Substitutions in an antibody Fv against a Bacillus YopX family protein

The target is a YopX family protein from Bacillus: MSIIKIRYAFRHKETGNIELKTYSIGQLEGRPARKLSPVFCEEFGYELINRDLYTGLKDKNGREIYDHDLAVFLGRTYTVCYFNGYYALTLNSSNINCIPLNSGIQIEVIGDVYQKPKVLGGAKR

The starting Fv, numbered sequentially along each chain, is: VH: QITLKESGPTLVKPTQTLTLTCTVSGFSLTLYNVHWIRQPPGKALEWLGVIYWVDDKDYNAAFMSRLTITKDNSKNQVVLTMNNMDPVDTATYYCARMADLLMAFLYWGQGTLVTVSS VL: DIQMTQSPSSLSASVGDRVTITCKASQDIWENLAWYQQKPGKAPKLLIYDASKGLWGVPDRFSGSGYGTDFTFTISSLQPEDIATYFCQQPDSYPFTFGQGTKLEIK

The two are predicted to dock like this:
């Protein structure tokens, strides 16, 4: 509940490969941002493309739900997005007819928007 | 090519101070952190500490009272100083550089065996 | 400090065998775990990072899995050149800590 976590998304400039790195606020405070090498991702050809907050919610399998996750709810695949003060399940990145996330919704995280073709692996229906 | 190389005495008497120098090449100490790690013969590796690109440091609490890590960015040198050596401190000493994106030690020196004997 | 308990401490296997080594952390470290190979007289060599990601240039027969406290390292088909000591390491929090190692030998 009180744990703040951030998922950093890095993309390789030439290949398009994605690296995801998740840190809690406690990990980040124990190593201030200036203590990581200032070129740590560039050294390997990566660039930071996004920071996704942990929603504070877990899916039906106990998996943490992050902003920009792909999740299945009632047989459909949605994208988790933040709108106007809350997280919601969205279709086609649209806020029309979105479904607010709360602790009562049983979803299953199946991937994220960065790696979605590779993570989904035929999971699309 | 990224390299790290440890140098210094290989034999130290009990109570003496050990000083080891890690000479780095292929990267700047103003941009990267360097760690010291040791391995007693036949035993697990032990992390000793880190000196950061910004000159800040963190030490393993178990060694903190007798351990100092310093560096000279212009000479590409990181220096380990450990006071009051004891035979249990006999180990191979490594300097290593983490690949922070991987959060893993990708680059290691060859190591230097330091024997502490009475 | 986070204790890393590795098992078995030694293992004897034949070429072609599937080898499995486990590592248990004394507290939750999420996926923050690396696996190293070390041959006698040499520095450790990184094989696996983030519990399951193979470093570039590392043969596909080396793999890792796990999340939280229980982690597994697998060699799918043992080769003669894989004779070494293998150990896990957590980079989750200071002090960074290492498993005691598993010495792998040929039967």

Every structure and outcome here is a computed prediction, with no binding measurements behind it.

Round 1 begins with the starting Fv as the baseline. VH D56 forms a salt bridge with target K35, VH L106 rests on target F44, and VL W30 lies against target K5. Is the interaction likely to be reinforced by VH D56E + VH L106Q + VL W30V?

Prediction: No, it is likely to be severely undermined. The variant cannot be placed reliably on the target. Lost nonpolar contact at VH 106 and VL 30 may contribute.

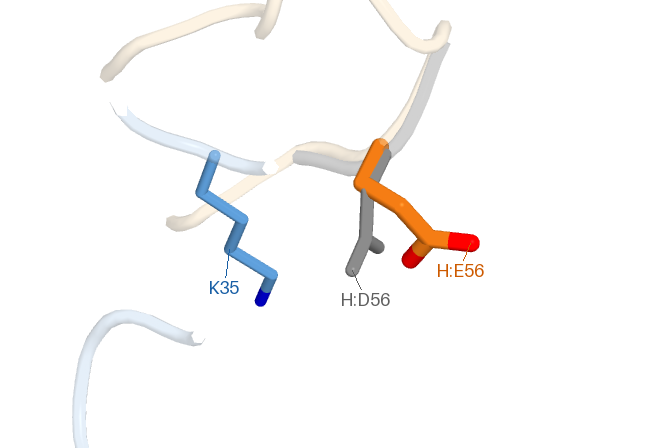
VH D56E is overlaid on the baseline pose near target K35, with the old side chain gray, the new one orange and the target blue. In every panel, a dashed line is a polar contact in that particular model; the text follows the consensus of the predictions, so the two can differ.

In round 2, does VH N33W + VH W53V + VL D92H gain or lose predicted affinity? VH N33 hydrogen-bonds to the target backbone at K35, VH W53 does so at R34 and L36, and VL D92 bonds to target Q27.

Prediction: It loses a great deal, and no dependable binding position emerges. Tryptophan may be too bulky for a spot so near the target backbone, though any of the three could be responsible.

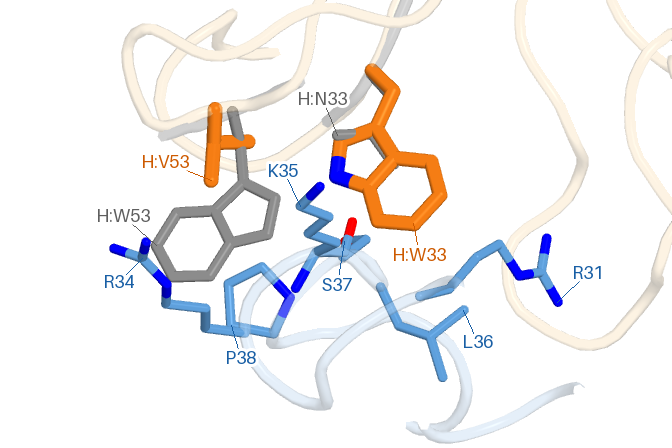
VH N33W + VH W53V is overlaid on the baseline pose beside target R34 through P38.

Round 3 tries VH L31W + VH Y32T + VH L101A. The backbone of VH L31 bonds to target S37, VH Y32 covers target S37, V39 and E43, and VH L101 nestles among target F10, F40, C41, F44 and Y46. Should we expect looser binding?

Prediction: Yes, far looser, with an uncertain complex. Alanine probably cannot fill the aromatic pocket as leucine does, although its effect is not isolated.

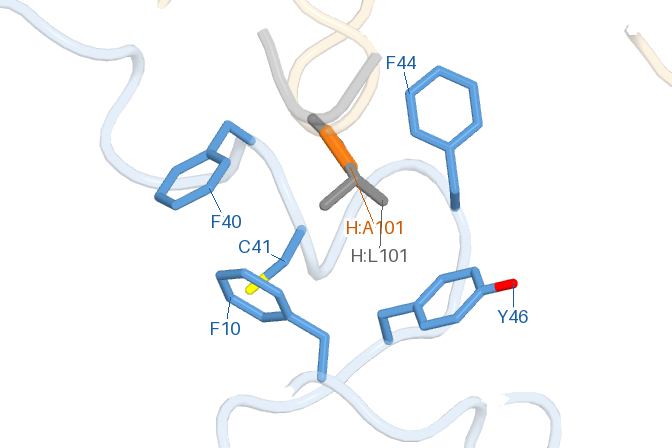
VH L101A is overlaid on the baseline pose among target F10, F40, C41, F44 and Y46.

In round 4, is VH Y32F + VH V54D bad news for predicted binding? The tyrosine lies across target S37, V39 and E43, while the valine, in CDR-H2, only grazes target R34.

Prediction: No, good news: binding rises, and both substitutions join the baseline. VH F32 keeps the same neighbours without a hydroxyl. VH D54 forms a salt bridge with target K35, and VH D56 and D58 gain bridges to target R31. Better charge pairing is the likely reason, though the two changes come together.

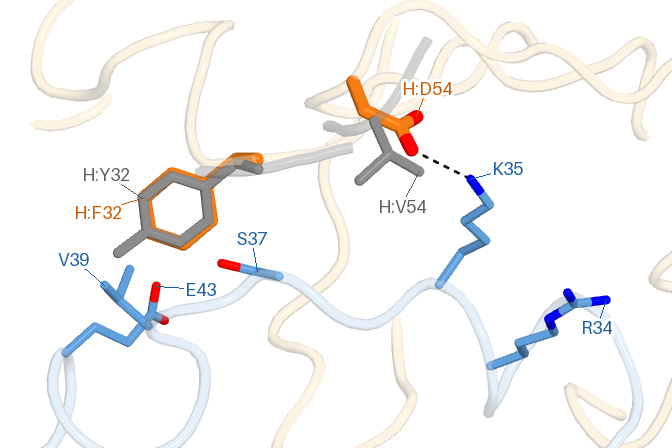
VH Y32F + VH V54D is shown with target R34, K35, S37, V39 and E43.

True or false for round 5: VH N33R + VL K53R + VL F96T would outperform the baseline in modelled binding? VH N33 bonds to the backbone of target K35, VL K53 engages target E19 and L20, and VL F96 leans on target P32.

Prediction: False, it would fall far short. VH R33 bonds to the target backbone at P32 and K35, but VL R53 only brushes target E19 and VL T96 has no stable contact. CDR-H2 also loses contacts with target R31 and L36, suggesting that the long VH arginine disturbs its neighbours.

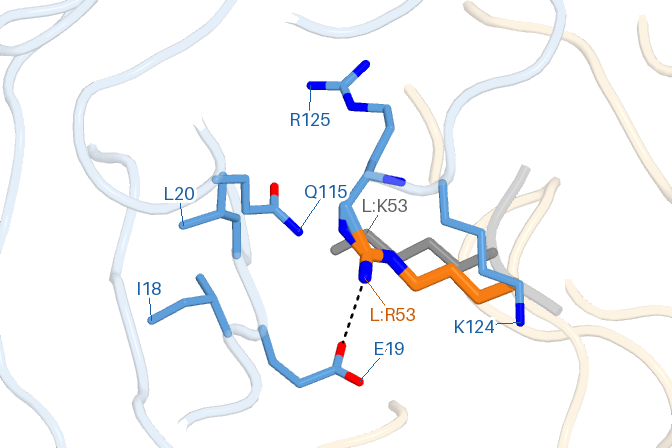
VL K53R is shown near target E19, L20 and Q115.

In round 6, does VH F32M + VH D54S improve the modelled fit? The ring sits on target S37, V39 and E43, and the aspartate pairs with target K35.

Prediction: No, binding worsens sharply, leaving no trustworthy arrangement to inspect. Giving up a flat ring and a negative charge together plausibly loosens the hold on this stretch.

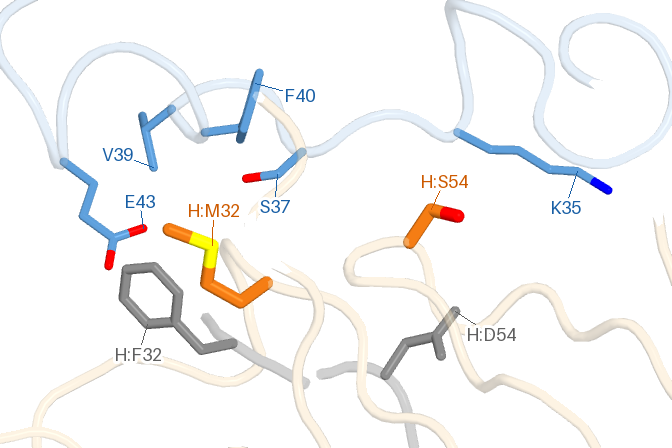
VH F32M + VH D54S is shown with target K35, S37, V39 and E43.

Round 7 turns to CDR-L1, where VL W30 touches target K5 and S24. Is VL W30M likely to reinforce the interaction?

Prediction: Yes, likely reinforced, and the substitution is carried forward. VL M30 lies against target K5, T22 and Y23. A flexible nonpolar chain seems to follow these strands better than a rigid double ring.

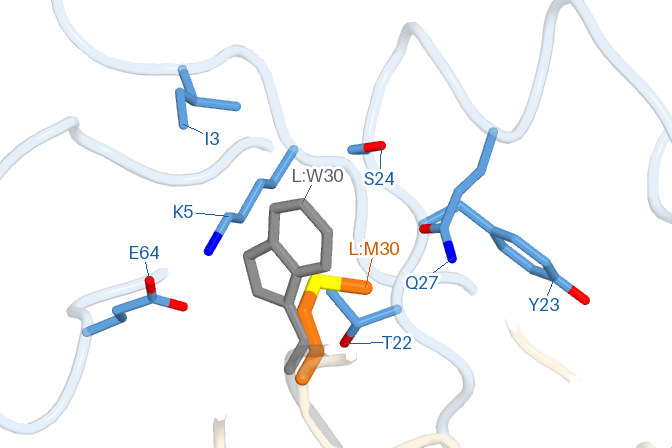
VL W30M is shown with target K5, T22, Y23 and S24.

Round 8 makes VH Y52W + VH D100Q + VL M30Q. VH Y52 rests on target K35, VH D100 touches target L36 and F40 and bonds to the backbone of target S37, and VL M30 lines the strands. Does predicted affinity rise or fall?

Prediction: It falls steeply, and the binding orientation is unclear. Glutamine may be too long for the backbone bond at VH 100, but the other changes are suspects too.

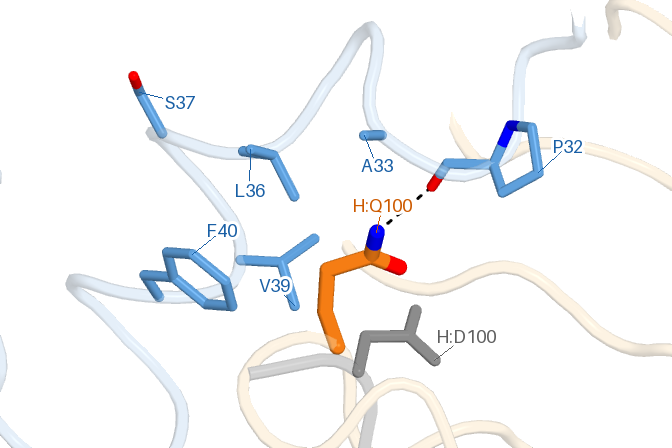
VH D100Q is shown with target L36, S37 and F40.

In round 9, is the target expected to be bound less tightly after VL E31N + VL D50N + VL D92Y? VL E31 skims target T22, VL D50 pairs with target K21 but sits near the like-charged target E19, and VL D92 bonds to target Q27.

Prediction: No, more tightly, and all three enter the baseline. VL N50 and N32 hydrogen-bond to target K21, which VL N31 just reaches, and VL Y92 rests on target Q27. Relieving repulsion near target E19 may help outweigh the loss of the VL K53 salt bridge and of CDR-H3 backbone bonds to target K21, but no single substitution can be credited.

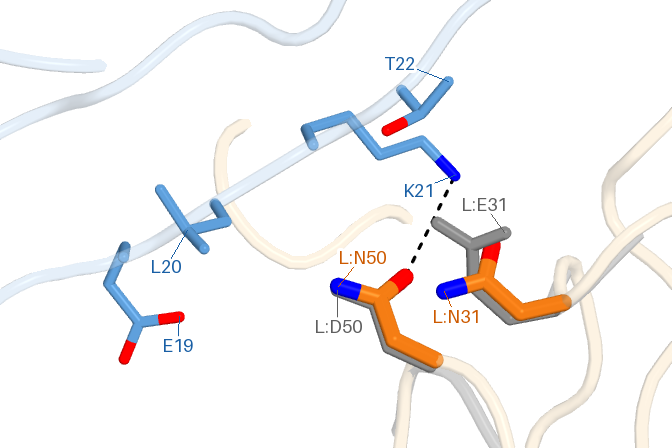
VL D50N + VL E31N is shown beside target E19 through T22.

Round 10 brings VH R97L + VL N50S + VL F96A. The old residues form a salt bridge with target E43, bond to target K21 and touch target P32, respectively. Is this bad news for modelled binding?

Prediction: Yes, binding suffers badly, and the Fv finds no convincing placement. Each replacement lacks the charge or reach of its predecessor, so the losses may add up.

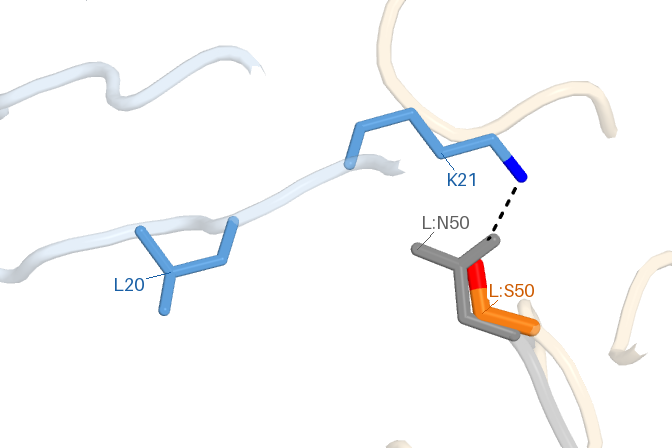
VL N50S is shown with target L20 and K21.

True or false for round 11: VH W53Y + VL M30Y + VL Y94L would beat the baseline in predicted binding? VH W53 bonds to the target backbone at K35 and L36, VL M30 touches target K5 and T22 through S24, and VL Y94 covers target R31 and P32.

Prediction: False, it would trail far behind. VH Y53 rests on target R34, VL Y30 contacts target T22 and E64, and VL L94 keeps only target R31. VL N50 loses target K21 and VL Y67 loses target E64, suggesting that VL sits less well.

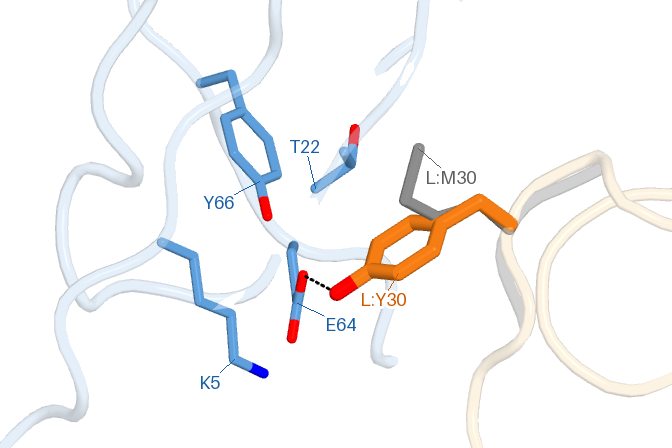
VL M30Y is shown near target K5, T22 and E64, with the old binder overlaid on the new pose.

In round 12, does VH Y52N + VL M30R improve predicted complementarity? VH Y52 lies against target R31 and K35, and VL M30 against target K5 and the neighbouring strand.

Prediction: No, binding gets much worse, and the new contacts cannot be trusted. Asparagine offers less surface than a ring, and arginine may be repelled by target K5.

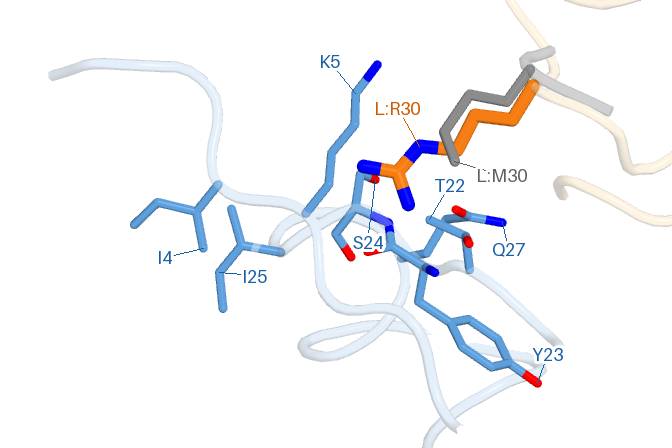
VL M30R is overlaid on the baseline pose near target K5, T22, Y23 and S24.

Round 13 tests VH N33S + VH A99V. The asparagine bonds to the backbone of target K35, and the alanine touches target F44. Does the variant gain or lose computed affinity?

Prediction: It loses heavily. VH S33 hardly reaches target K35, and although VH V99 still meets target F44, VH L106 no longer does. Serine may be too short, valine too bulky, or both.

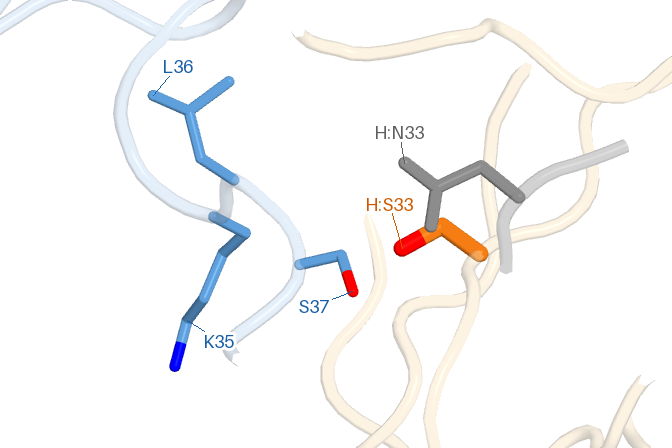
VH N33S is shown with target K35, L36 and S37.

In round 14, should we expect looser binding after VH Y52W alone? The tyrosine sits against target R31 and K35.

Prediction: Yes, much looser. VH W52 touches the same residues, while VH D56 stops packing against target K35. So small a shift does not explain the size of the drop, but this substitution could account for much of round 8.

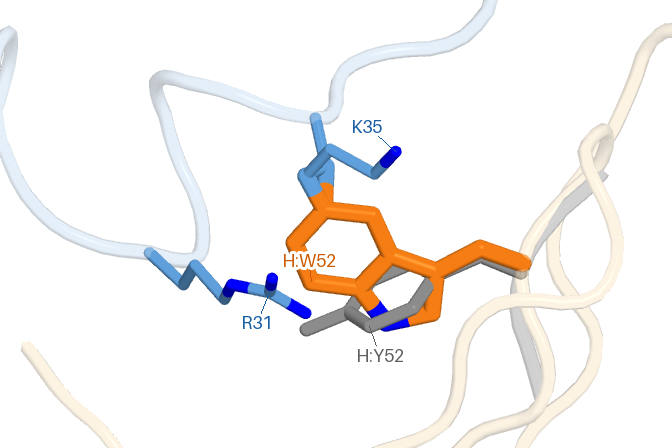
VH Y52W is shown with target R31 and K35.

In round 15, does VH W53F + VH L101E + VL M30Q spell trouble for predicted binding? VH W53 bonds to the target backbone and covers target P38, VH L101 fills the aromatic pocket, and VL M30 lines the strands.

Prediction: Yes, binding suffers greatly, with no reliable complex. Burying a charge among aromatic rings is usually costly, making VH E101 the leading suspect.

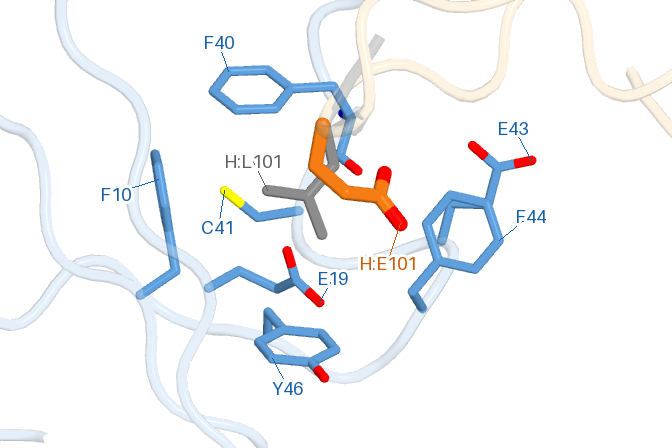
VH L101E is overlaid on the baseline pose among target F10, F40, F44 and Y46.

True or false for round 16: VH W53Y alone would outperform the baseline in modelled binding? The tryptophan covers target P38 and bonds to the target backbone at K35 and L36.

Prediction: False, the two would roughly tie, so the baseline stays. VH Y53 still covers target P38 without the hydrogen bonds, and VH D58 gains packing against target R31. Those bonds appear dispensable, which points to the VL substitutions, or the combination, as the problem in round 11.

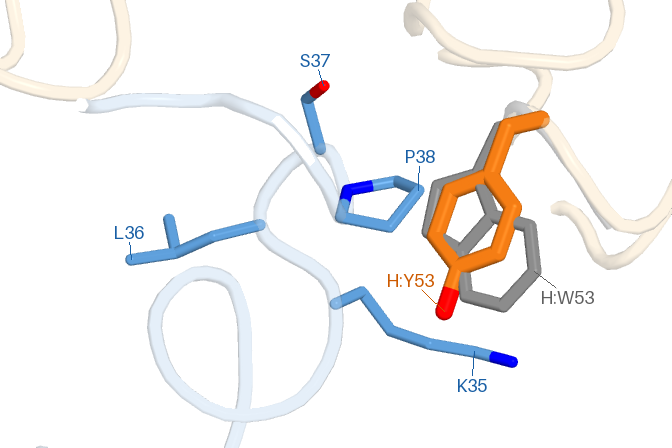
VH W53Y is shown beside target K35 through P38.

The best design carries VH Y32F + VH V54D + VL W30M + VL E31N + VL D50N + VL D92Y. It has a confidently modelled interface and is predicted to bind far better than the start.

Its sequence is: VH: QITLKESGPTLVKPTQTLTLTCTVSGFSLTLFNVHWIRQPPGKALEWLGVIYWDDDKDYNAAFMSRLTITKDNSKNQVVLTMNNMDPVDTATYYCARMADLLMAFLYWGQGTLVTVSS VL: DIQMTQSPSSLSASVGDRVTITCKASQDIMNNLAWYQQKPGKAPKLLIYNASKGLWGVPDRFSGSGYGTDFTFTISSLQPEDIATYFCQQPYSYPFTFGQGTKLEIK

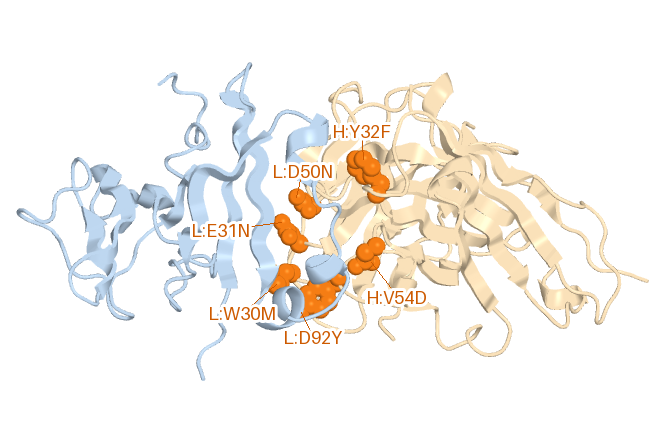
The final complex shows the target in pale blue and the binder in pale orange, with side chains that differ from the start as orange spheres.

The predictions favor a nonpolar centre, with leucine at VH 101 among target F10, F40, F44 and Y46, and VH A99 and L106 against target F44. Nearby, they favor acids at VH 54, 56 and 58 facing target R31 and K35, VH R97 opposite target E43, and VH N33 and D100 bonding to the target backbone. Rings suit VH 32, 52 and 53: phenylalanine at the first, tyrosine at the second, and tryptophan or tyrosine at the third.

On VL, they favor flexible methionine at 30, neutral asparagine at 50 beside target E19 and K21, and aromatics at 92, 94 and 96 over target Q27, R31 and P32. They argue against tryptophan at VH 52, shrinking or charging VH 101, and resizing VH 33. Only VL W30M, VH Y52W and VH W53Y are tested alone, so the remaining preferences are inferred from grouped substitutions and modelled contacts.